Mutations in an antibody Fv against dihydrodipicolinate reductase

The starting design was an antibody Fv modelled against dihydrodipicolinate reductase from Alphaproteobacteria, possibly just one domain of it. All structures and changes in binding described here were computed, not measured.

Target: MLRSLAICGVLMLAALPARAEFATVQDRATFLDLVAGRTLSRPMVTLKVTPDGAISGQGALWQVTGAWTWREGYFCRDLNWGGDALGYDCQVVLARGDTIRFVAERGRGDQAEFKLR

Starting design: VH: EVQLLESGGGLVQPGGSLRLSCAASGFTFSNYDMSWVRQAPGKGLEWVSAISDDGSMIYYADSVKGRFTISRDNSKNTLYLQMNSLRAEDTAVYYCARDDPDSDIQFNLWGRGTLVTVSS VL: QSVLTQPPSVSAAPGQKVTISCSGSSSKKVINAFSWYQQLPGTAPKLLIYDNKKRQSGIPDRFSGSKSGTSATLGITGLQTGDEADYYCGTFDLSRQHIVFGGGTKLTVL

Modelled complex:
């Protein structure tokens, strides 16, 4: 529901700062341009995603290993976190500058963000 | 020598605010992720918040989300915790701790702690 | 409610061996890698063991760590009076996406 509110008109007087927005990563080649050779990091977690379909990393007190494929616009992966298999999941990938976001369950689930280093 | 030194603790009434500082020395502060960990008197350790080396990634424990704000100033080698809407259960010694993002070793350096008391 | 359960206290005489347990819930995603921290009276915690069994630099080899399933054990041999402290285990909680600590174990050296 969109309404032309006088309130909205007043508050929208100040143009939003020009900022890069998250853009959906649409294909495997674009995804690899972002991640290959770089580390995905956040506090307590570091990961690498390699073109051969491997995920590896470490964070806090554990190792992460896994495999991924690109399917129908999704990053699809199996992960082991500290020896526990997390199950297959396909995720929407978005990027903004050096920040990459994964949204689980084909974009309907929880999200995780990493800095690309 | 490598050290972390917290300051800014004190007595505050419920609903009040405090800002904690953690001064780092003896290492390149901007290469490390940082955390706040607290310990209520006579109790165990509770992780509070973390911030990445450049400040771009920030996380909070559920118990403090919306009330606490972590930040850092790498030009001053200082980590901060702004604590608003304080409650009695926030009474604790607050430690800053260092993480190395390039290793599997976490919390390998701790400060001495600063006491926050939230009481009428 | 702690995800990790430790006994509240243990004791042993100087020169003896002691173990401290840390149990995770089988129904939670408790990571396969545990850390251990020592907190001497009136001081900040200090990392002893990470990745289940790796000793932090400067920690004597009479401190050891091991893991079985969702449980971890800290072993201390050749107990000294200076080992009297609180000991905490820690692990990564997958659902919370951060470290969680056990409730702590007070070691008394008699």
């Amino acid at each position: 529901m969109l309404r032309s509110l006088a309130i909205c008109g007043v508050l929208m007087l100040a143009a939003l700062p020009a900022r890069a927005e998250f853009a959906t990563v649409q294909d495997r080649a674009t995804f690899l341009d972002l991640v290959a050779g770089r580390t995905l990091s956040r506090p307590m977690v570091t990961l690498k995603v390699t073109p051969d379909g491997a995920i590896s990393g470490q964070g806090a007190l554990w190792q992460v290993t896994g495999a991924w494929t690109w399917r129908e616009g999704y990053f699809c992966r199996d992960l082991n976190w500290g020896g526990d298999a997390l199950g297959y999941d396909c995720q929407v990938v978005l990027a903004r500058g050096d920040t990459i976001r994964f949204v689980a369950e084909r974009g309907r689930g929880d999200q995780a963000e990493f800095k690309l280093r | 020598e490598v050290q972390l030194l917290e300051s800014g603790g004190g007595l505050v009434q419920p609903g009040g605010s405090l800002r904690l500082s953690c001064a780092a020395s003896g290492f390149t502060f901007s290469n490390y992720d940082m955390s706040w960990v607290r310990q209520a008197p006579g109790k165990g350790l509770e992780w509070v918040s973390a911030i990445s080396d450049d400040g771009s990634m920030i996380y909070y424990a559920d118990s403090v989300k919306g009330r606490f704000t972590i930040s850092r100033d790498n030009s001053k080698n200082t980590l901060y915790l702004q604590m608003n809407s304080l409650r009695a259960e926030d009474t604790a010694v607050y430690y800053c701790a260092r993480d190395d993002p390039d290793s599997d070793i976490q919390f390998n350096l701790w400060g001495r702690g600063t006491l926050v008391t939230v009481s009428s | 409610q702690s995800v990790l359960t430790q006994p509240p206290s243990v004791s042993a005489a100087p020169g003896q061996k002691v173990t401290i347990s840390c149990s995770g819930s089988s129904s939670k995603k408790v990571i396969n890698a545990f850390s251990w921290y020592q907190q001497l009276p009136g001081t900040a915690p200090k990392l002893l063991i990470y990745d289940n069994k790796k000793r932090q630099s400067g920690i004597p080899d009479r401190f050891s760590g091991s893991k079985s399933g969702t449980s971890a054990t800290l072993g201390i041999t050749g107990l000294q009076t200076g080992d009297e402290a609180d000991y905490y285990c820690g692990t990564f909680d997958l659902s919370r996406q951060h470290i969680v600590f056990g409730g702590g174990t007070k070691l008394t050296v008699l």

With each chain numbered sequentially, VH covered target Pro43 and Met44 and set three aspartates against target Lys115 and Arg117. VL lay across target Leu61, Trp62 and Trp81, and reached Arg42 through CDR-L3. This was the first baseline.

For predicted binding, VH Asp33 to Ala was highly detrimental. This CDR-H1 aspartate had packed against target Pro43 and formed a salt bridge with Arg117. Alanine has less bulk and no charge, but the design could not be placed reliably on the target, so the cause remained uncertain.

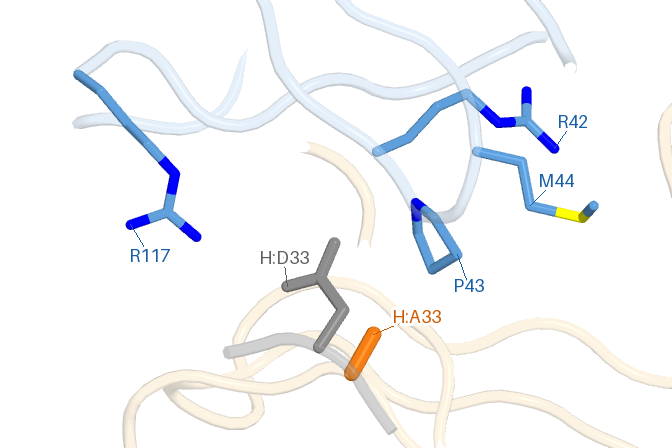
VH Asp33 to Ala near target Pro43 and Arg117, with the old side chain gray, the new one orange and target residues blue. Throughout, dashed lines are the polar contacts of just the one model drawn; only those that persist from model to model count as bonds in the text.

With VH Ser35 to Met and VH Ser103 to Glu, the modelled interface was likely better than the baseline's. In CDR-H1, Ser35 had only grazed target Met44, whereas the longer, nonpolar methionine packed against it. In CDR-H3, Ser103 had brushed target Gln58, and the glutamate found no lasting partner. The backbone of VL Asn32 also gained a hydrogen bond to target Asp84. Better burial of Met44 was a plausible explanation, though neither mutation was tested alone. Both entered the baseline.

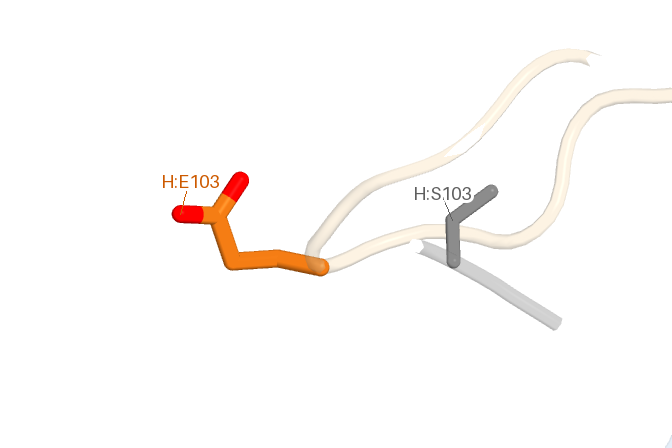
VH Ser103 to Glu, with the old binder laid onto the new pose and no target residue close enough to draw.

The design carrying VL Gln97 to Asn showed a large gain in predicted affinity. This CDR-L3 glutamine had bonded to target Arg42 and the Gln111 backbone, and touched Ala112. Asparagine, one carbon shorter, kept its packing and a hydrogen bond with Arg42 but now bonded to the backbone of target Pro43. VL Lys29 also gained a salt bridge with target Asp110. The shorter amide seemed to suit the Arg42–Pro43 stretch, and it was carried forward.

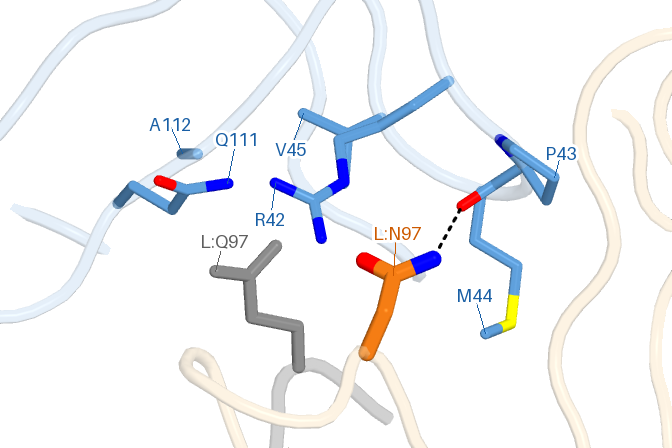
VL Gln97 to Asn beside target Arg42, Pro43, Gln111 and Ala112.

The VL Asp51 to Ser design was expected to bind much less tightly than the baseline. In CDR-L2, Asp51 had packed on target Trp62 and bonded to the backbones of Leu61 and Gln63. Serine managed only a bond to the Leu61 backbone, and nearby VL bonds to target Trp62 and Gly82 disappeared. A small hydroxyl apparently could not support the network built around the carboxylate.

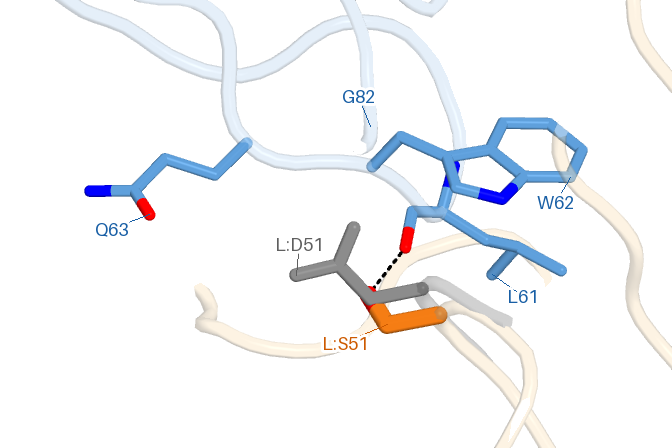
VL Asp51 to Ser beside target Leu61, Trp62 and Gln63.

Together, VH Asp33 to Val and VL Asn32 to Glu were strongly detrimental to modelled binding. Valine preserved the packing on target Pro43, the only contact Asp33 made in this baseline. In CDR-L1, glutamate kept the backbone bond to target Asp84 but lost the packing and brought two negative charges together. Repulsion may have contributed, although the earlier alanine result suggested that replacing VH Asp33 carried its own cost.

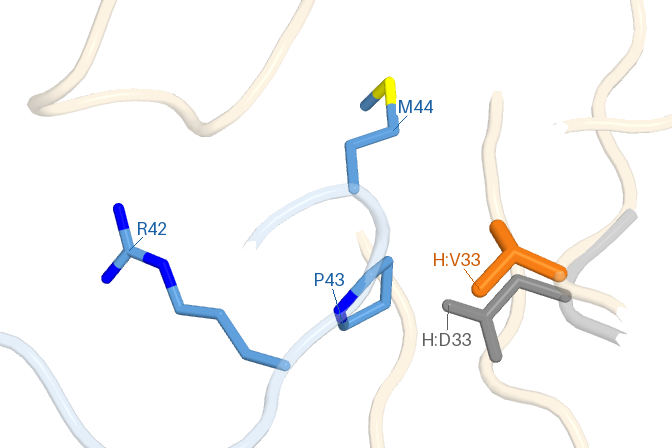
VH Asp33 to Val beside target Arg42, Pro43 and Met44.

Combining VL Phe34 to Leu with VL Asp51 to Ser gave a predicted interface that was likely far worse than the baseline's. Phe34, in CDR-L1, had bonded to target Trp62 through its backbone, close to the Asp51 network. No dependable pose emerged. Since the serine had already been costly alone, little could be concluded about the leucine.

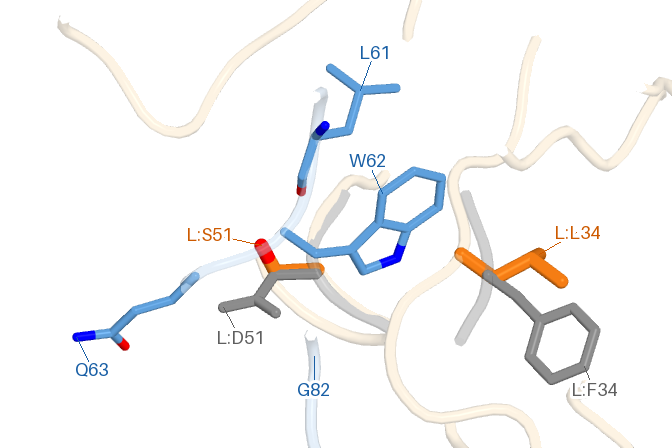
VL Asp51 to Ser and VL Phe34 to Leu, laid onto the earlier pose near target Leu61, Trp62 and Gln63.

The design with VH Tyr59 to Ile and VH Phe107 to Leu showed a large loss of predicted affinity. Isoleucine still packed on target Pro43 from CDR-H2, but leucine in CDR-H3 lost the phenylalanine's contact with target Leu61. The Fv shifted, and VH Asp33 and Asp99 lost their packing on target Pro43 and Met44, respectively. Either ring might have helped position VH.

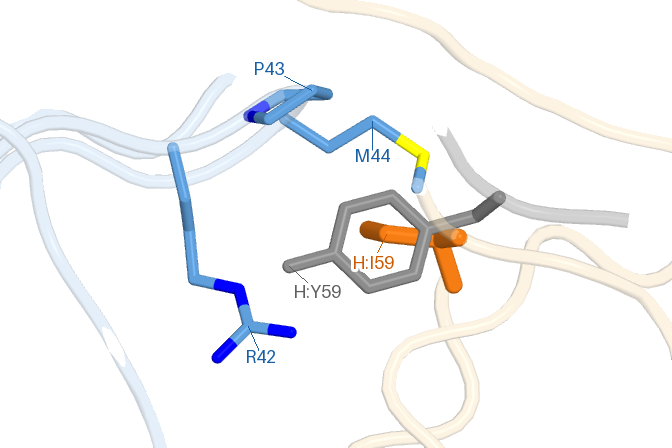
VH Tyr59 to Ile beside target Arg42, Pro43 and Met44.

With VH Ser56 to Arg and VL Ala33 to Thr, the Fv was expected to bind far more weakly. In CDR-H2, arginine traded the serine's hydrogen bond with target Lys115 for bonds to target Asp98 and Thr99. In CDR-L1, threonine kept the alanine's packing on target Trp62 and Gly82, and added hydrogen bonds to Trp62 and packing on Trp81. However, VL Ile31 lost target Trp62 and VL Asn32 stopped packing on target Asp84. The branched side chain may have crowded its neighbors, though the arginine could also have been responsible.

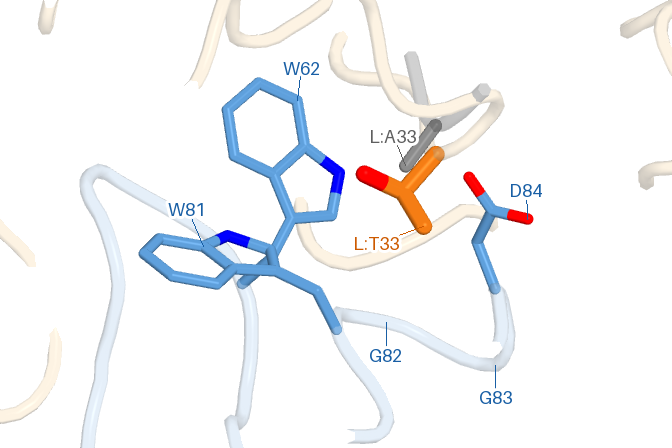
VL Ala33 to Thr beside target Trp62, Trp81 and Gly82.

For computed binding, VL Ala33 to Pro with VL Lys54 to Phe was very unfavorable. Proline retained target Trp62 but lost Gly82, and VL Ile31 came away from both target tryptophans. In CDR-L2, Lys54 had hardly reached target Gln63, and phenylalanine made no stable contact. As with threonine, a larger residue at VL 33 coincided with poorer Ile31 packing, suggesting little room for change there.

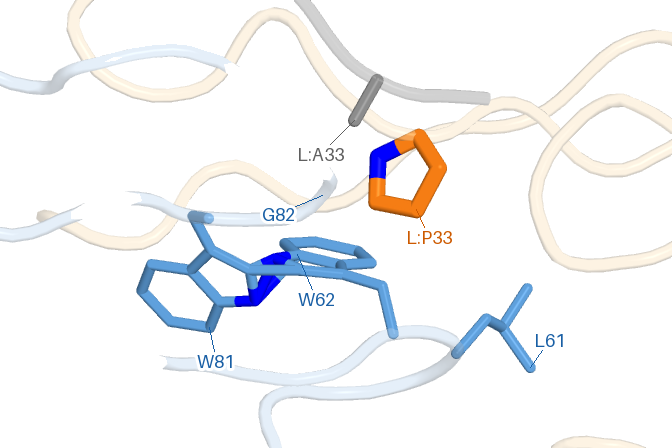
VL Ala33 to Pro beside target Trp62, Trp81 and Gly82.

The modelled interface with VH Asp53 to Thr and VH Asp99 to Gly was likely about as good as the baseline's, which was retained. In CDR-H2, threonine gave up the salt bridge to target Arg117. In CDR-H3, glycine gave up packing and a hydrogen bond with target Met44. VH Asp54 and Ser56 also lost their bonds to target Lys115. These losses did not explain the even result, though exposed polar contacts often add little because water competes for them.

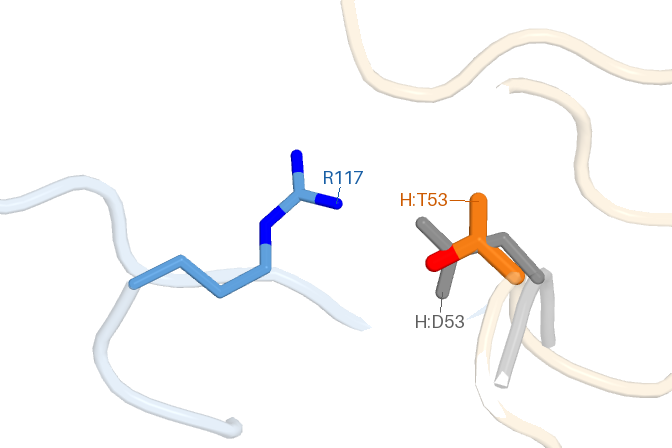
VH Asp53 to Thr near target Arg117.

Carrying VH Asp54 to Gly and VL Thr91 to Gln, the Fv showed a loss of predicted affinity. Glycine removed both the packing and the salt bridge between this CDR-H2 position and target Lys115. In CDR-L3, glutamine merely skimmed target Trp62, as threonine had, while VL Ile31 lost Trp62 and gained target Asp84 and Leu86. The previous design had tolerated losing the same salt bridge, so altered packing or a looser loop seemed likelier causes.

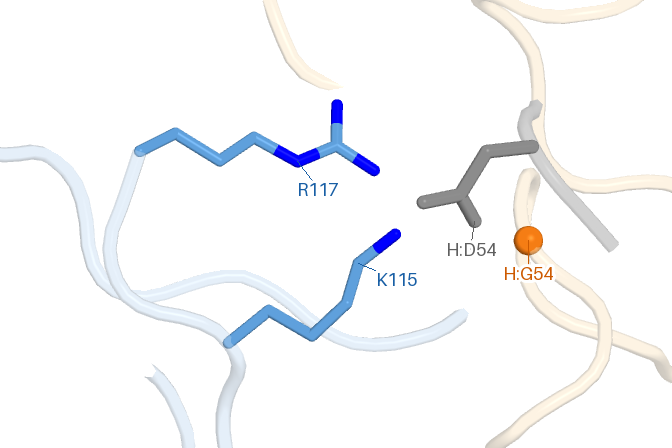
VH Asp54 to Gly near target Lys115 and Arg117.

The design with VH Ser52 to Asn and VL Ile31 to Trp was expected to bind much less tightly. Asparagine in CDR-H2 packed on target Pro43, as serine had. Ile31 had rested against target Trp62 and Trp81, but its replacement made no consistent contact, and the pose moved. The bulky indole probably did not fit there, although its effect was not isolated.

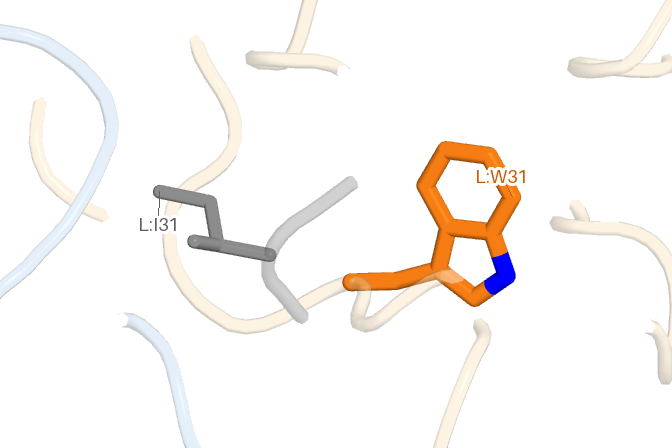
VL Ile31 to Trp, with the old binder laid onto the new pose and no target residue near enough to show.

For predicted binding, VH Phe107 to Glu with VL His98 to Leu was beneficial. Glutamate lost the phenylalanine's packing on target Leu61, but VL Ser35 and framework Tyr37 now packed there. In CDR-L3, leucine lightly touched target Met44, where histidine had made no lasting contact, and framework VH Trp47 also packed on Met44. Removing the ring may have let VL approach Leu61, though the earlier design containing VH Leu107 had shown no such benefit. Both mutations joined the baseline.

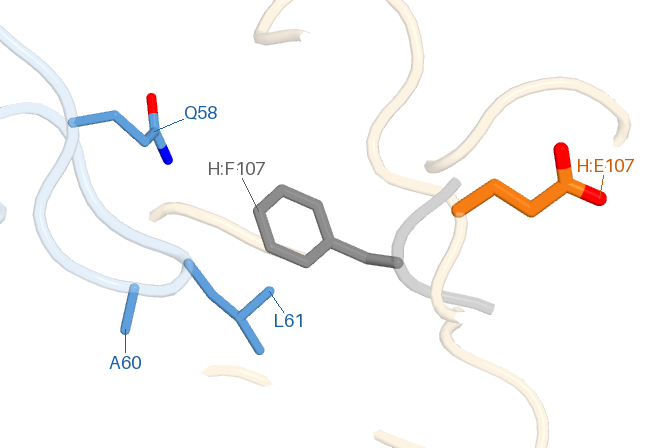
VH Phe107 to Glu near target Gln58, Ala60 and Leu61.

With VL Ile31 to Tyr and VL Lys54 to Ser, the computed interface was likely much worse than the baseline's. Tyrosine lost both target tryptophans, and serine lost the faint contact with target Gln63. The pose shifted, separating VH Met35 from target Met44 and VL Asn32 from target Asp84. This echoed the tryptophan result and suggested that a large ring did not suit VL 31.

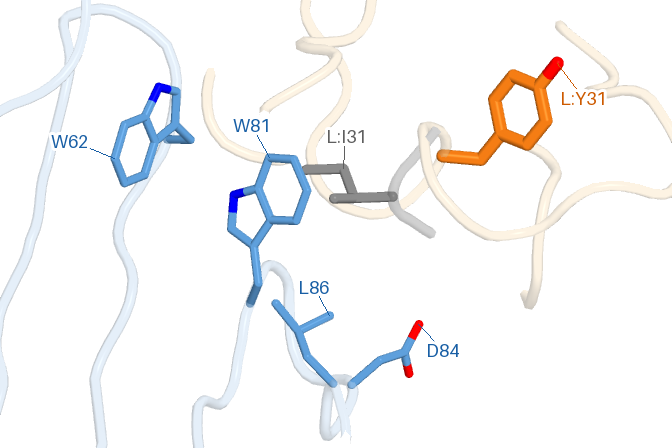
VL Ile31 to Tyr near target Trp62, Trp81 and Asp84.

The best design combined VH Ser35 to Met, Ser103 to Glu and Phe107 to Glu with VL Gln97 to Asn and His98 to Leu. It had a confidently modelled interface and was predicted to bind far better than the start.

Final design: VH: EVQLLESGGGLVQPGGSLRLSCAASGFTFSNYDMMWVRQAPGKGLEWVSAISDDGSMIYYADSVKGRFTISRDNSKNTLYLQMNSLRAEDTAVYYCARDDPDEDIQENLWGRGTLVTVSS VL: QSVLTQPPSVSAAPGQKVTISCSGSSSKKVINAFSWYQQLPGTAPKLLIYDNKKRQSGIPDRFSGSKSGTSATLGITGLQTGDEADYYCGTFDLSRNLIVFGGGTKLTVL

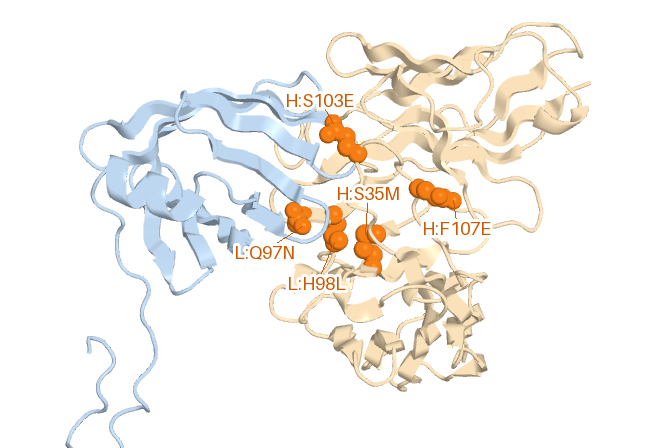
The final complex, with the target pale blue, the binder pale orange and the side chains that differ from the start as orange spheres.

The predictions favored nonpolar cover for target Met44 and Leu61, supplied by VH Met35 and Trp47 and by VL Tyr37, Phe92 and Ile99. Target Trp62 and Trp81 appeared to prefer compact side chains in CDR-L1, namely VL Ile31 and Ala33. The clearest polar preferences, each supported by a single mutation, were VL Asn97 at target Arg42 and Pro43, VL Asp51 along the target's Leu61–Gln63 backbone, and VH Asp33 beside target Pro43. The CDR-H2 salt bridges to target Lys115 and Arg117 looked more dispensable. On the weaker evidence of paired mutations, the predictions favored keeping VH Tyr59 and Asp54, and avoiding aromatic rings at VL 31, larger residues at VL 33 and a negative charge facing target Asp84.